# Editing a minibinder against a NifU-like protein from Puniceispirillum

The target is a NifU-like protein from Puniceispirillum, involved in iron-sulfur cluster formation. The sequence used here may be a single domain of it.

Target sequence: MDALYQKQILSLAHSARASTLDFTPAYTASCNNPVCGDRVTVSIAIKAEHISDINVAVKGCALCEAGAGLLLESARHEHLDRINALGTSLRAFLDTGNEDEKQPGDETSTQIQVFAPVKPISNRHKCVTLAFDAFDEAIGLFRADRDLVKSP

Starting binder, 91 residues: SEERKERTIRKMERFLKRMMKFILKEAKEELKAKGRISKDQKKQLGKRENSVLALLMRIARRKGYFSKRDMRSLKRLLKRVMRRQAKRDLS

The two are predicted to dock like this:
């Protein structure tokens, strides 16, 4: 792995490890990767469909921590739909393998590019995306709460 | 009022089935990779299922038109949906 990518990945992993739960979460979800034993717990607070606060807790490898770090650094104060879109883009990016095609001008795309070295390592893709799986589950709980409460 | 309850129950069943797909994904992956689902995974499944169930029961209580009997019946129904979905997805 290129030394530059290693630094960027480790920086994201550090962000995840430094995260502390210092708010009362509205929704919490955990996901695990049973192949490698990774586990991510995502805790969120939501105001007006924006992530007002987020915590990640990771037990796993540096790639799992880095994926959680990306989520943590990207989500605060963003609309939940934008973070769902980021997760979709990350999964699509990893699924393209060694393709070098880059889309210009998107800061989200730049953040995803950190994981370019993982593209050819298909059995490691789940490590990177696990935090986004947990986030999607937590948002699913929010959407059910919102939609079912408003139902006549 | 019975019509309101029925609509809410149908919506809860649809939502629960969607959430169960997320919850069962990791158990399916473990089953594919290791040929069985570990005790730890079964424990985590139970916790996640209980969280979704607790949310739906809280919503039903907030609606205000489910009696105590209705709430017990709803809980049993939702547990059956979860068990059926798990059998379907993990077979």
């Amino acid at each position: 792995m290129d030394a530059l990518y290693q630094k960027q990945i480790l920086s994201l992993a550090h962000s995840a490890r430094a995260s502390t739960l210092d708010f009362t979460p509205a929704y919490t979800a955990s996901c695990n990767n049973p192949v490698c034993g990774d586990r991510v717990t995502v805790s969120i607070a939501i105001k007006a469909e924006h992530i007002s606060d987020i915590n990640v807790a990771v037990k796993g490898c540096a790639l799992c921590e880095a994926g959680a770090g990306l989520l943590l650094e990207s989500a605060r104060h963003e609309h939940l739909d934008r973070i769902n879109a980021l997760g979709t883009s990350l999964r699509a990016f990893l699924d393209t393998g060694n393709e070098d095609e880059k889309q210009p001008g998107d800061e989200t795309s730049t953040q995803i590019q950190v994981f370019a070295p993982v593209k050819p390592i298909s059995n490691r893709h789940k490590c990177v995306t696990l935090a986004f799986d947990a986030f999607d589950e937590a948002i699913g709980l929010f959407r059910a709460d919102r939609d079912l409460v408003k139902s006549p | 009022s019975e019509e309101r309850k029925e609509r809410t129950i149908r919506k809860m069943e649809r939502f629960l089935k969607r959430m169960m797909k997320f919850i069962l994904k990791e158990a399916k992956e473990e089953l594919k990779a290791k040929g069985r689902i570990s005790k730890d995974q079964k424990k985590q499944l139970g916790k996640r299922e209980n969280s979704v169930l607790a949310l739906l029961m809280r919503i039903a209580r907030r609606k205000g038109y489910f009696s105590k009997r209705d709430m017990r019946s709803l809980k049993r129904l939702l547990k059956r949906v979860m068990r059926r979905q798990a059998k379907r997805d993990l077979s």

The site runs along a helical stretch near the target's C-terminus, where acidic D133, D136, E137 and D145 mix with nonpolar L141, A144, L148 and V149. It also takes in strand residues S30, C31, N32 and R39, and the loop around P34.

All structures here were computed, so every effect on binding is a prediction and none is a measurement. Each step edited the parent, meaning the best design so far. The first parent could not be placed on the target with confidence.

## Step 1: R7K

R7K, in the binder's first helix, left predicted binding essentially unchanged. Lysine kept the positive charge while giving up arginine's broad guanidinium group. Neither version had a reliable placement, so there were no contacts to compare, and the edit was not kept.

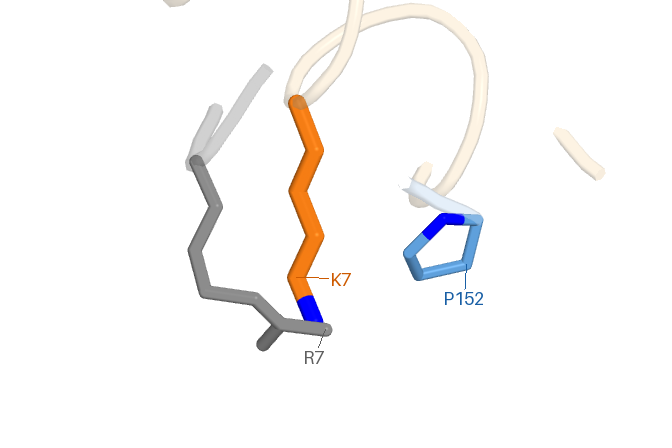
R7K near target P152, with the old side chain in gray, the new one in orange and target residues in blue. These views use one predicted model apiece and draw its polar contacts as dashes; the text counts only contacts that most of the models share.

## Step 2: E26D

With E26D, predicted binding stayed about the same. This shortened an acidic side chain in the first helix by one carbon. The binding mode was uncertain before and after, so the tie said little about the preferred length. The parent stayed.

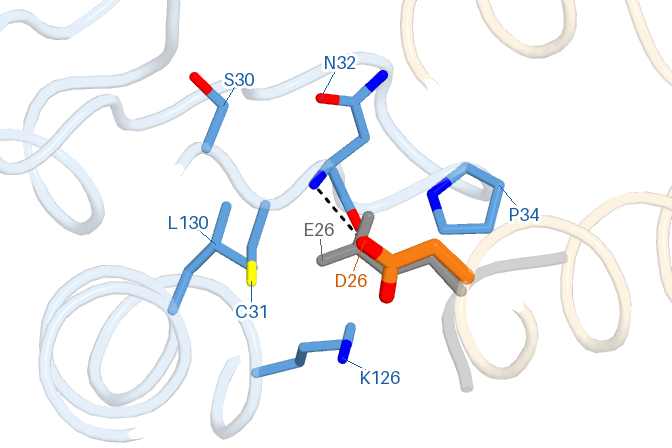
E26D with target S30, C31, N32, P34, K126 and L130.

## Step 3: L55K

L55K reduced predicted binding. It replaced a hydrophobic residue in the binder's second helix with a charged one, in a sequence already rich in lysine and arginine. Losing leucine's nonpolar surface may have been the cost, but neither model was trustworthy enough to show that. The edit was dropped.

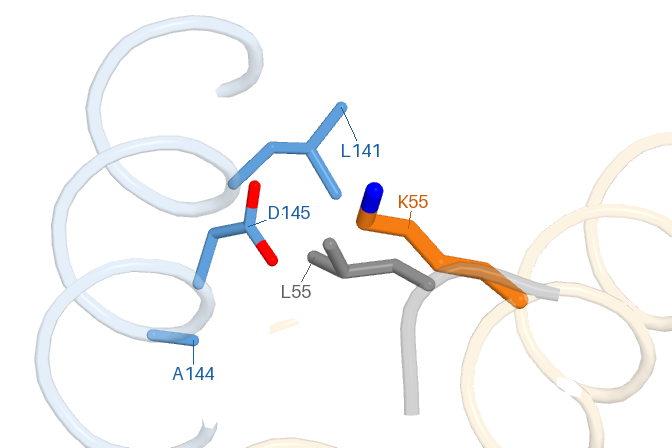
L55K with target L141, A144 and D145.

## Step 4: I23V and E26K

Together, I23V and E26K reduced predicted binding. Both sat in the first helix, where one trimmed a hydrophobic side chain and the other reversed a charge. With the docking still unresolved and the edits made together, neither could be singled out, and both were discarded.

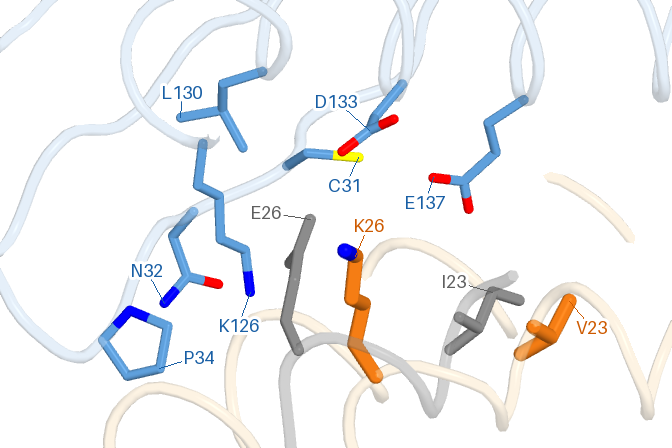
E26K and I23V with target residues including C31, N32, K126, D133 and E137.

## Step 5: R58K

Predicted binding was effectively unchanged by R58K. This exchange of one basic residue for another in the second helix left the binder's position as doubtful as before, and the starting design remained the parent.

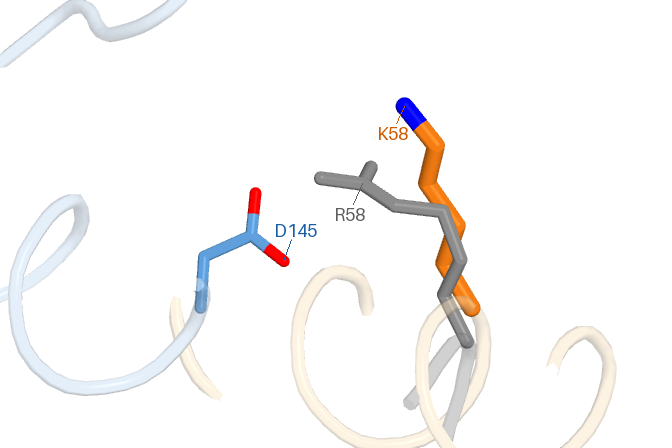
R58K beside target D145.

## Step 6: K11Y and F15M

The combination of K11Y and F15M reduced predicted binding. One turn apart in the first helix, a charged side chain became aromatic and an aromatic one became a flexible methionine. No dependable contacts were available to explain the decline, and the pair was set aside.

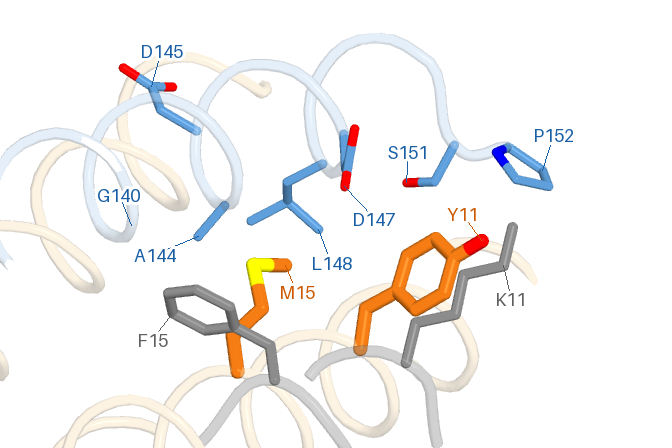
K11Y and F15M with target residues including G140, A144, L148 and S151.

## Step 7: K34M

K34M reduced predicted binding. Methionine has roughly lysine's reach, but lacks its charge and its hydrogen-bond-donating tip. Whether either mattered at this first-helix position could not be read from such uncertain models. The lysine was retained.

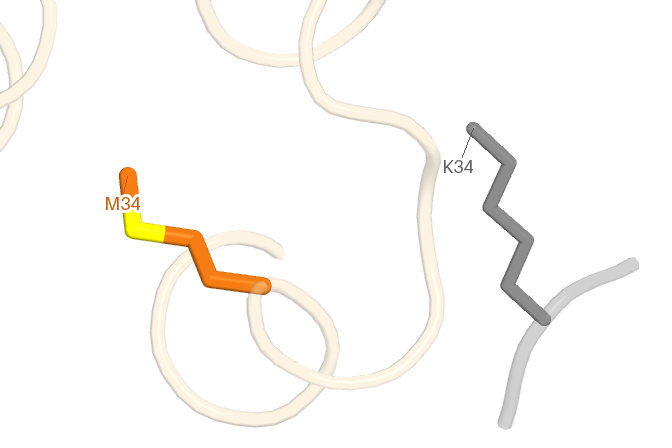
K34M, with the old binder overlaid on the new pose and no target residue near enough to draw.

## Step 8: E29I and E30L

Predicted binding was reduced when E29I and E30L were made together. Two neighboring glutamates in the first helix became hydrophobic, yet the extra nonpolar surface produced no convincing complex. The cause of the drop stayed unclear, and the parent was kept.

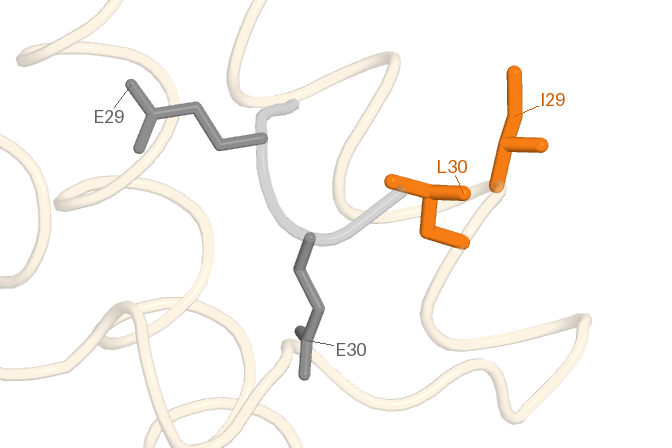
E29I and E30L, with the old binder superposed on the new pose and no target residue in drawing range.

## Step 9: R7M and E30I

Pairing R7M with E30I reduced predicted binding. Again two charged residues in the first helix became nonpolar, and again no clear binding mode emerged. This step and the previous one both removed binder E30, but each carried another edit, so the glutamate's own contribution was unknown. Neither edit went forward.

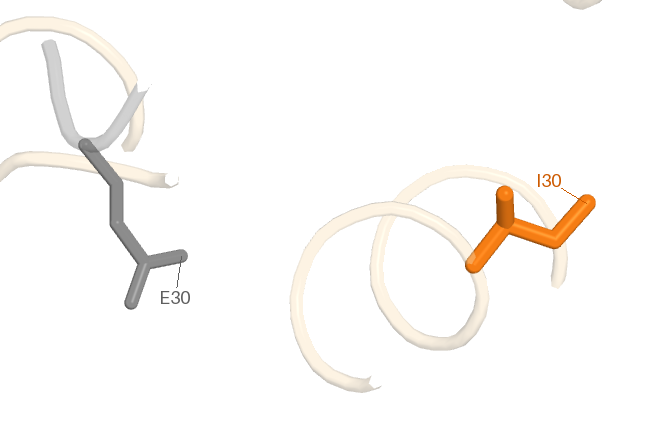
E30I, with the old binder laid over the new pose and no target residue close enough to show.

## Step 10: Q44H

Q44H improved predicted binding, and the binder now had a confident placement. The new histidine, in the second helix, lay against target S30, C31, N32 and R39 and formed a hydrogen bond with N32.

Glutamine and histidine can both donate and accept hydrogen bonds, but histidine holds its polar atoms in a flat, rigid ring. That shape plausibly suited these polar strand residues, offering a packing surface along with the bond. The glutamine's own contacts were unknown, so this was an inference. Q44H was carried forward into the new parent.

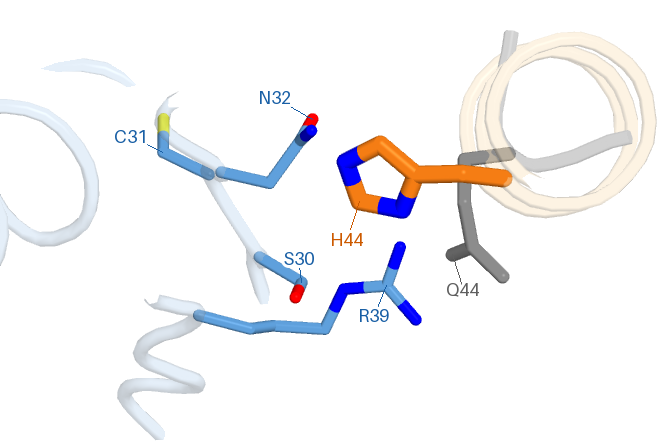
Q44H with target S30, C31, N32 and R39.

## Step 11: R48V

R48V sharply reduced predicted binding. In the parent, binder R48 reached from the second helix to make a hydrogen bond with the backbone of target S30 and a salt bridge with target E137, linking the strand and helical parts of the site.

Valine is short and uncharged and could supply neither interaction. With it, the whole binder lost its well-defined position, which suggested that the arginine acted as an anchor. R48 stayed.

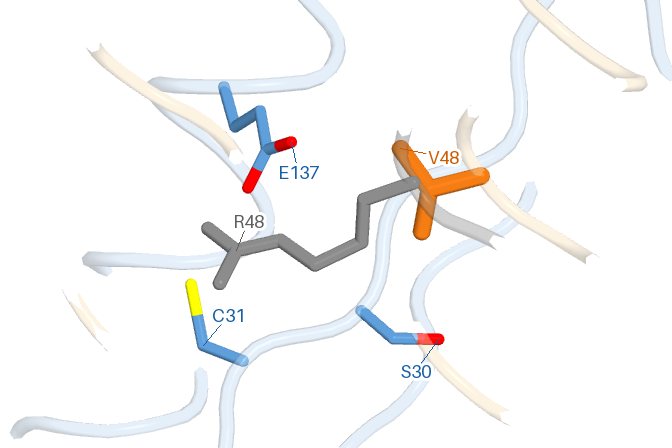
R48V with target S30, C31 and E137.

## Step 12: M19T

After M19T, predicted binding was about unchanged. The methionine in the first helix had rested against target E137 and L141, whereas the shorter threonine made no consistent contact with the target. Elsewhere, binder Q41 gained a hydrogen bond to target N32.

That bond may have offset the lost packing, or the methionine may simply have contributed little. The edit was not adopted.

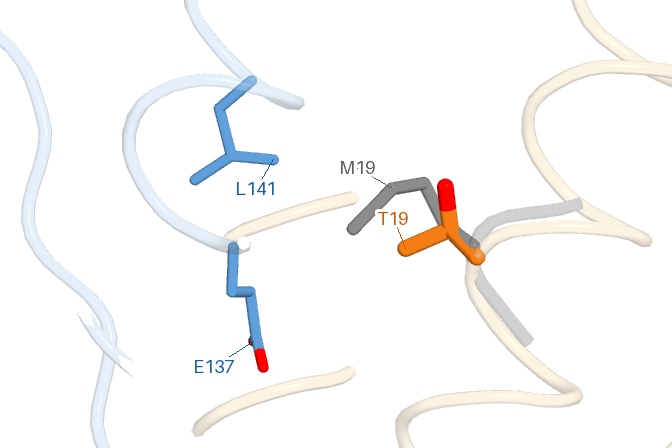
M19T with target E137 and L141.

## Step 13: Q41M

Q41M left predicted binding roughly unchanged. In this parent, the second-helix glutamine only grazed target N32 and P34. Methionine settled against P34, whose nonpolar ring is a reasonable partner for it, but that contact brought no evident benefit. The glutamine remained.

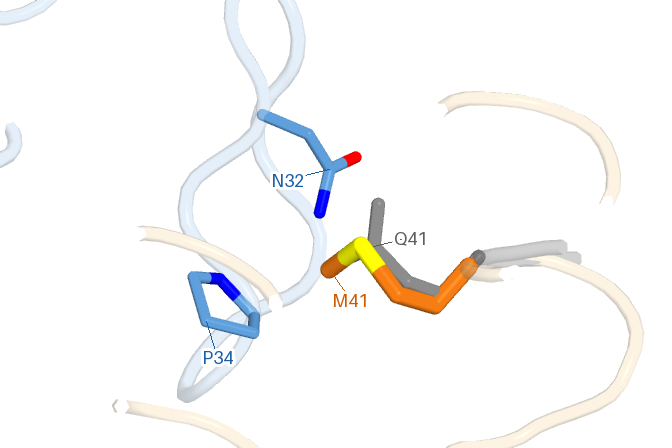
Q41M with target N32 and P34.

## Step 14: E26N and R48L

Predicted binding was greatly reduced by E26N with R48L. Binder E26 had lain against target C31 and N32 and hydrogen-bonded to the N32 backbone, while R48 had engaged the S30 backbone and E137. After the edits, the complex could no longer be modelled with confidence.

Leucine, like valine in step 11, could not replace arginine's polar interactions, and that alone might account for the result. The effect of shortening and neutralizing E26 could not be separated out. Both edits were rejected.

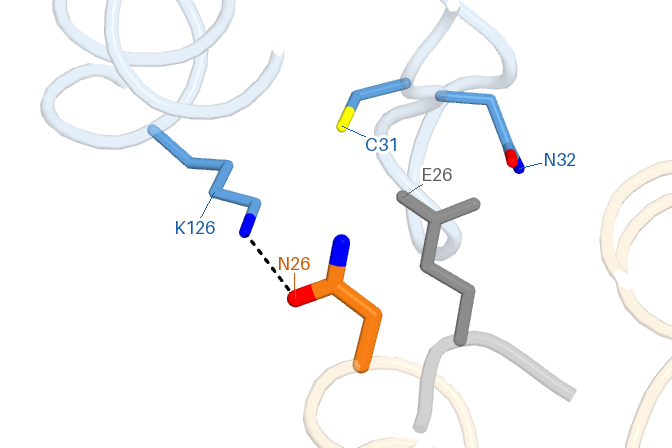
E26N with target C31, N32 and K126.

## Step 15: K11R and M19F

K11R with M19F greatly improved predicted binding. Both sat in the first helix. The old lysine had touched target L148 and S151 and hydrogen-bonded to S151, and the arginine kept only the hydrogen bond. Phenylalanine met the same target residues as methionine had, E137 and L141.

The surrounding interface shifted too. Binder I23 came into contact with target E137, Q41 gained a hydrogen bond to N32, and H44 gained one to the S30 backbone. In exchange, binder F15 lost contact with L141, and H44 no longer packed against N32.

A broad, rigid ring may have covered L141 and the nonpolar stem of E137 better than methionine, helping to seat the helices. However, neither edit was tested alone, so the gain belonged to the pair. Both joined Q44H in the new parent.

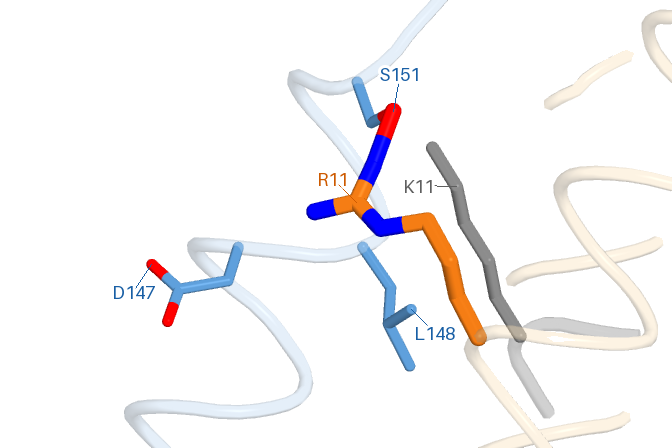
K11R with target D147, L148 and S151.

## Step 16: Q41M

On the updated parent, Q41M reduced predicted binding. Methionine again leaned on target P34, but this time it replaced a glutamine that was hydrogen-bonded to N32. Binder F22 also lost contact with target D136, and I23 with E137, although R11 gained packing against S151.

The contrast with step 13 suggested that glutamine became valuable once it was positioned to make the bond. The same edit can fare differently as its surroundings change. This one was dropped.

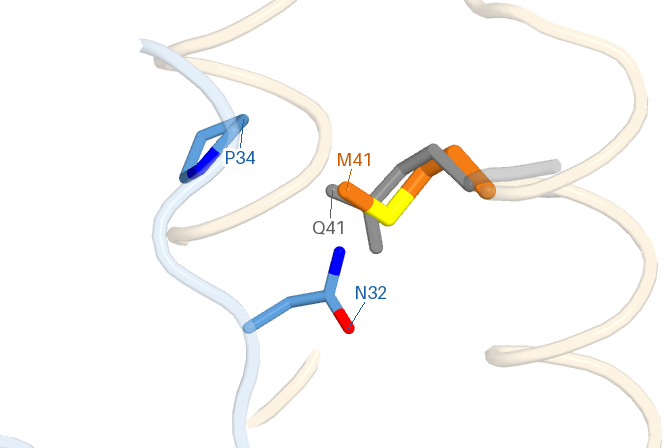
Q41M in the updated parent, with target N32 and P34.

## Step 17: L55I

L55I reduced predicted binding. The second-helix leucine had fitted against target L141 and D145. Isoleucine kept L141 but touched target Y27 instead of D145. Further away, binder F22 lost its contact with D136, and Q41 lost its hydrogen bond to N32.

Isoleucine is the same size as leucine but branches closer to the backbone, which may have nudged the binder out of its fit. Given that lysine had also done worse here, leucine's shape and nonpolar character both seemed useful. L55 was kept.

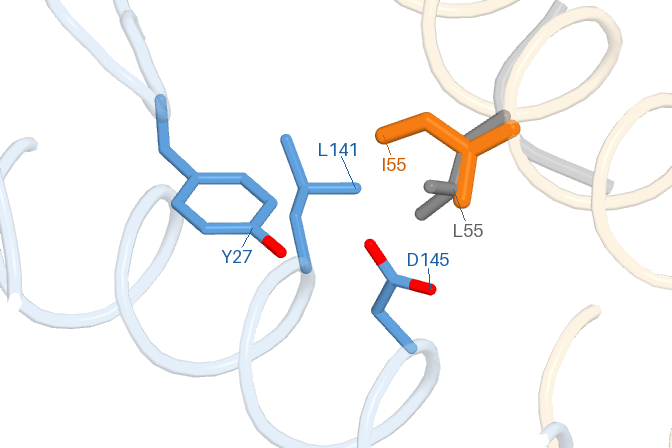
L55I with target Y27, L141 and D145.

## The final design

The best design was the one from step 15, carrying K11R, M19F and Q44H. Its predicted binding was greatly improved over the start, and its interface was modelled with confidence.

Final sequence: SEERKERTIRRMERFLKRFMKFILKEAKEELKAKGRISKDQKKHLGKRENSVLALLMRIARRKGYFSKRDMRSLKRLLKRVMRRQAKRDLS

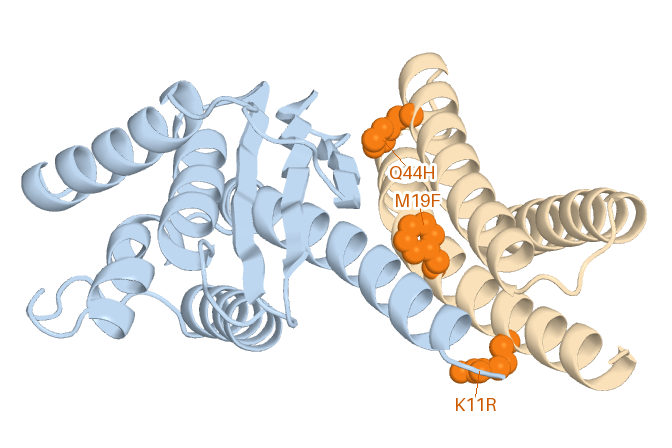
The final complex, with the target in pale blue, the binder in pale orange and side chains that differ from the start as orange spheres.

## What this target wants from a binder

At the target's strand residues, the predictions favored polar side chains that form hydrogen bonds: binder H44 to the S30 backbone, Q41 to N32, and E26 to the N32 backbone. Next to them, they strongly favored long, positively charged R48, paired with target E137.

Along the target's helical stretch, the favored design presented hydrophobic side chains. Binder F19, V52 and L55 covered L141, while F15 met G140 and A144, F22 lay along D133, D136 and E137, and M12 and I59 touched L148. Charged residues completed the interface, with binder R58 paired to D145, E29 to K126 and D40 to R39, and R11 and K63 hydrogen-bonded to S151. Many of these contacts were never tested individually.

The predictions argued most strongly against a nonpolar residue at binder position 48. They also disfavored lysine or isoleucine at 55, and methionine at 41 once the glutamine was bonded to N32. Hydrophobic replacements at 29, 30 and 34 fared poorly too, though only in uncertain models and mostly in paired edits. Overall, the predictions favored well-shaped nonpolar packing around target L141, with polar anchors at S30, N32 and E137.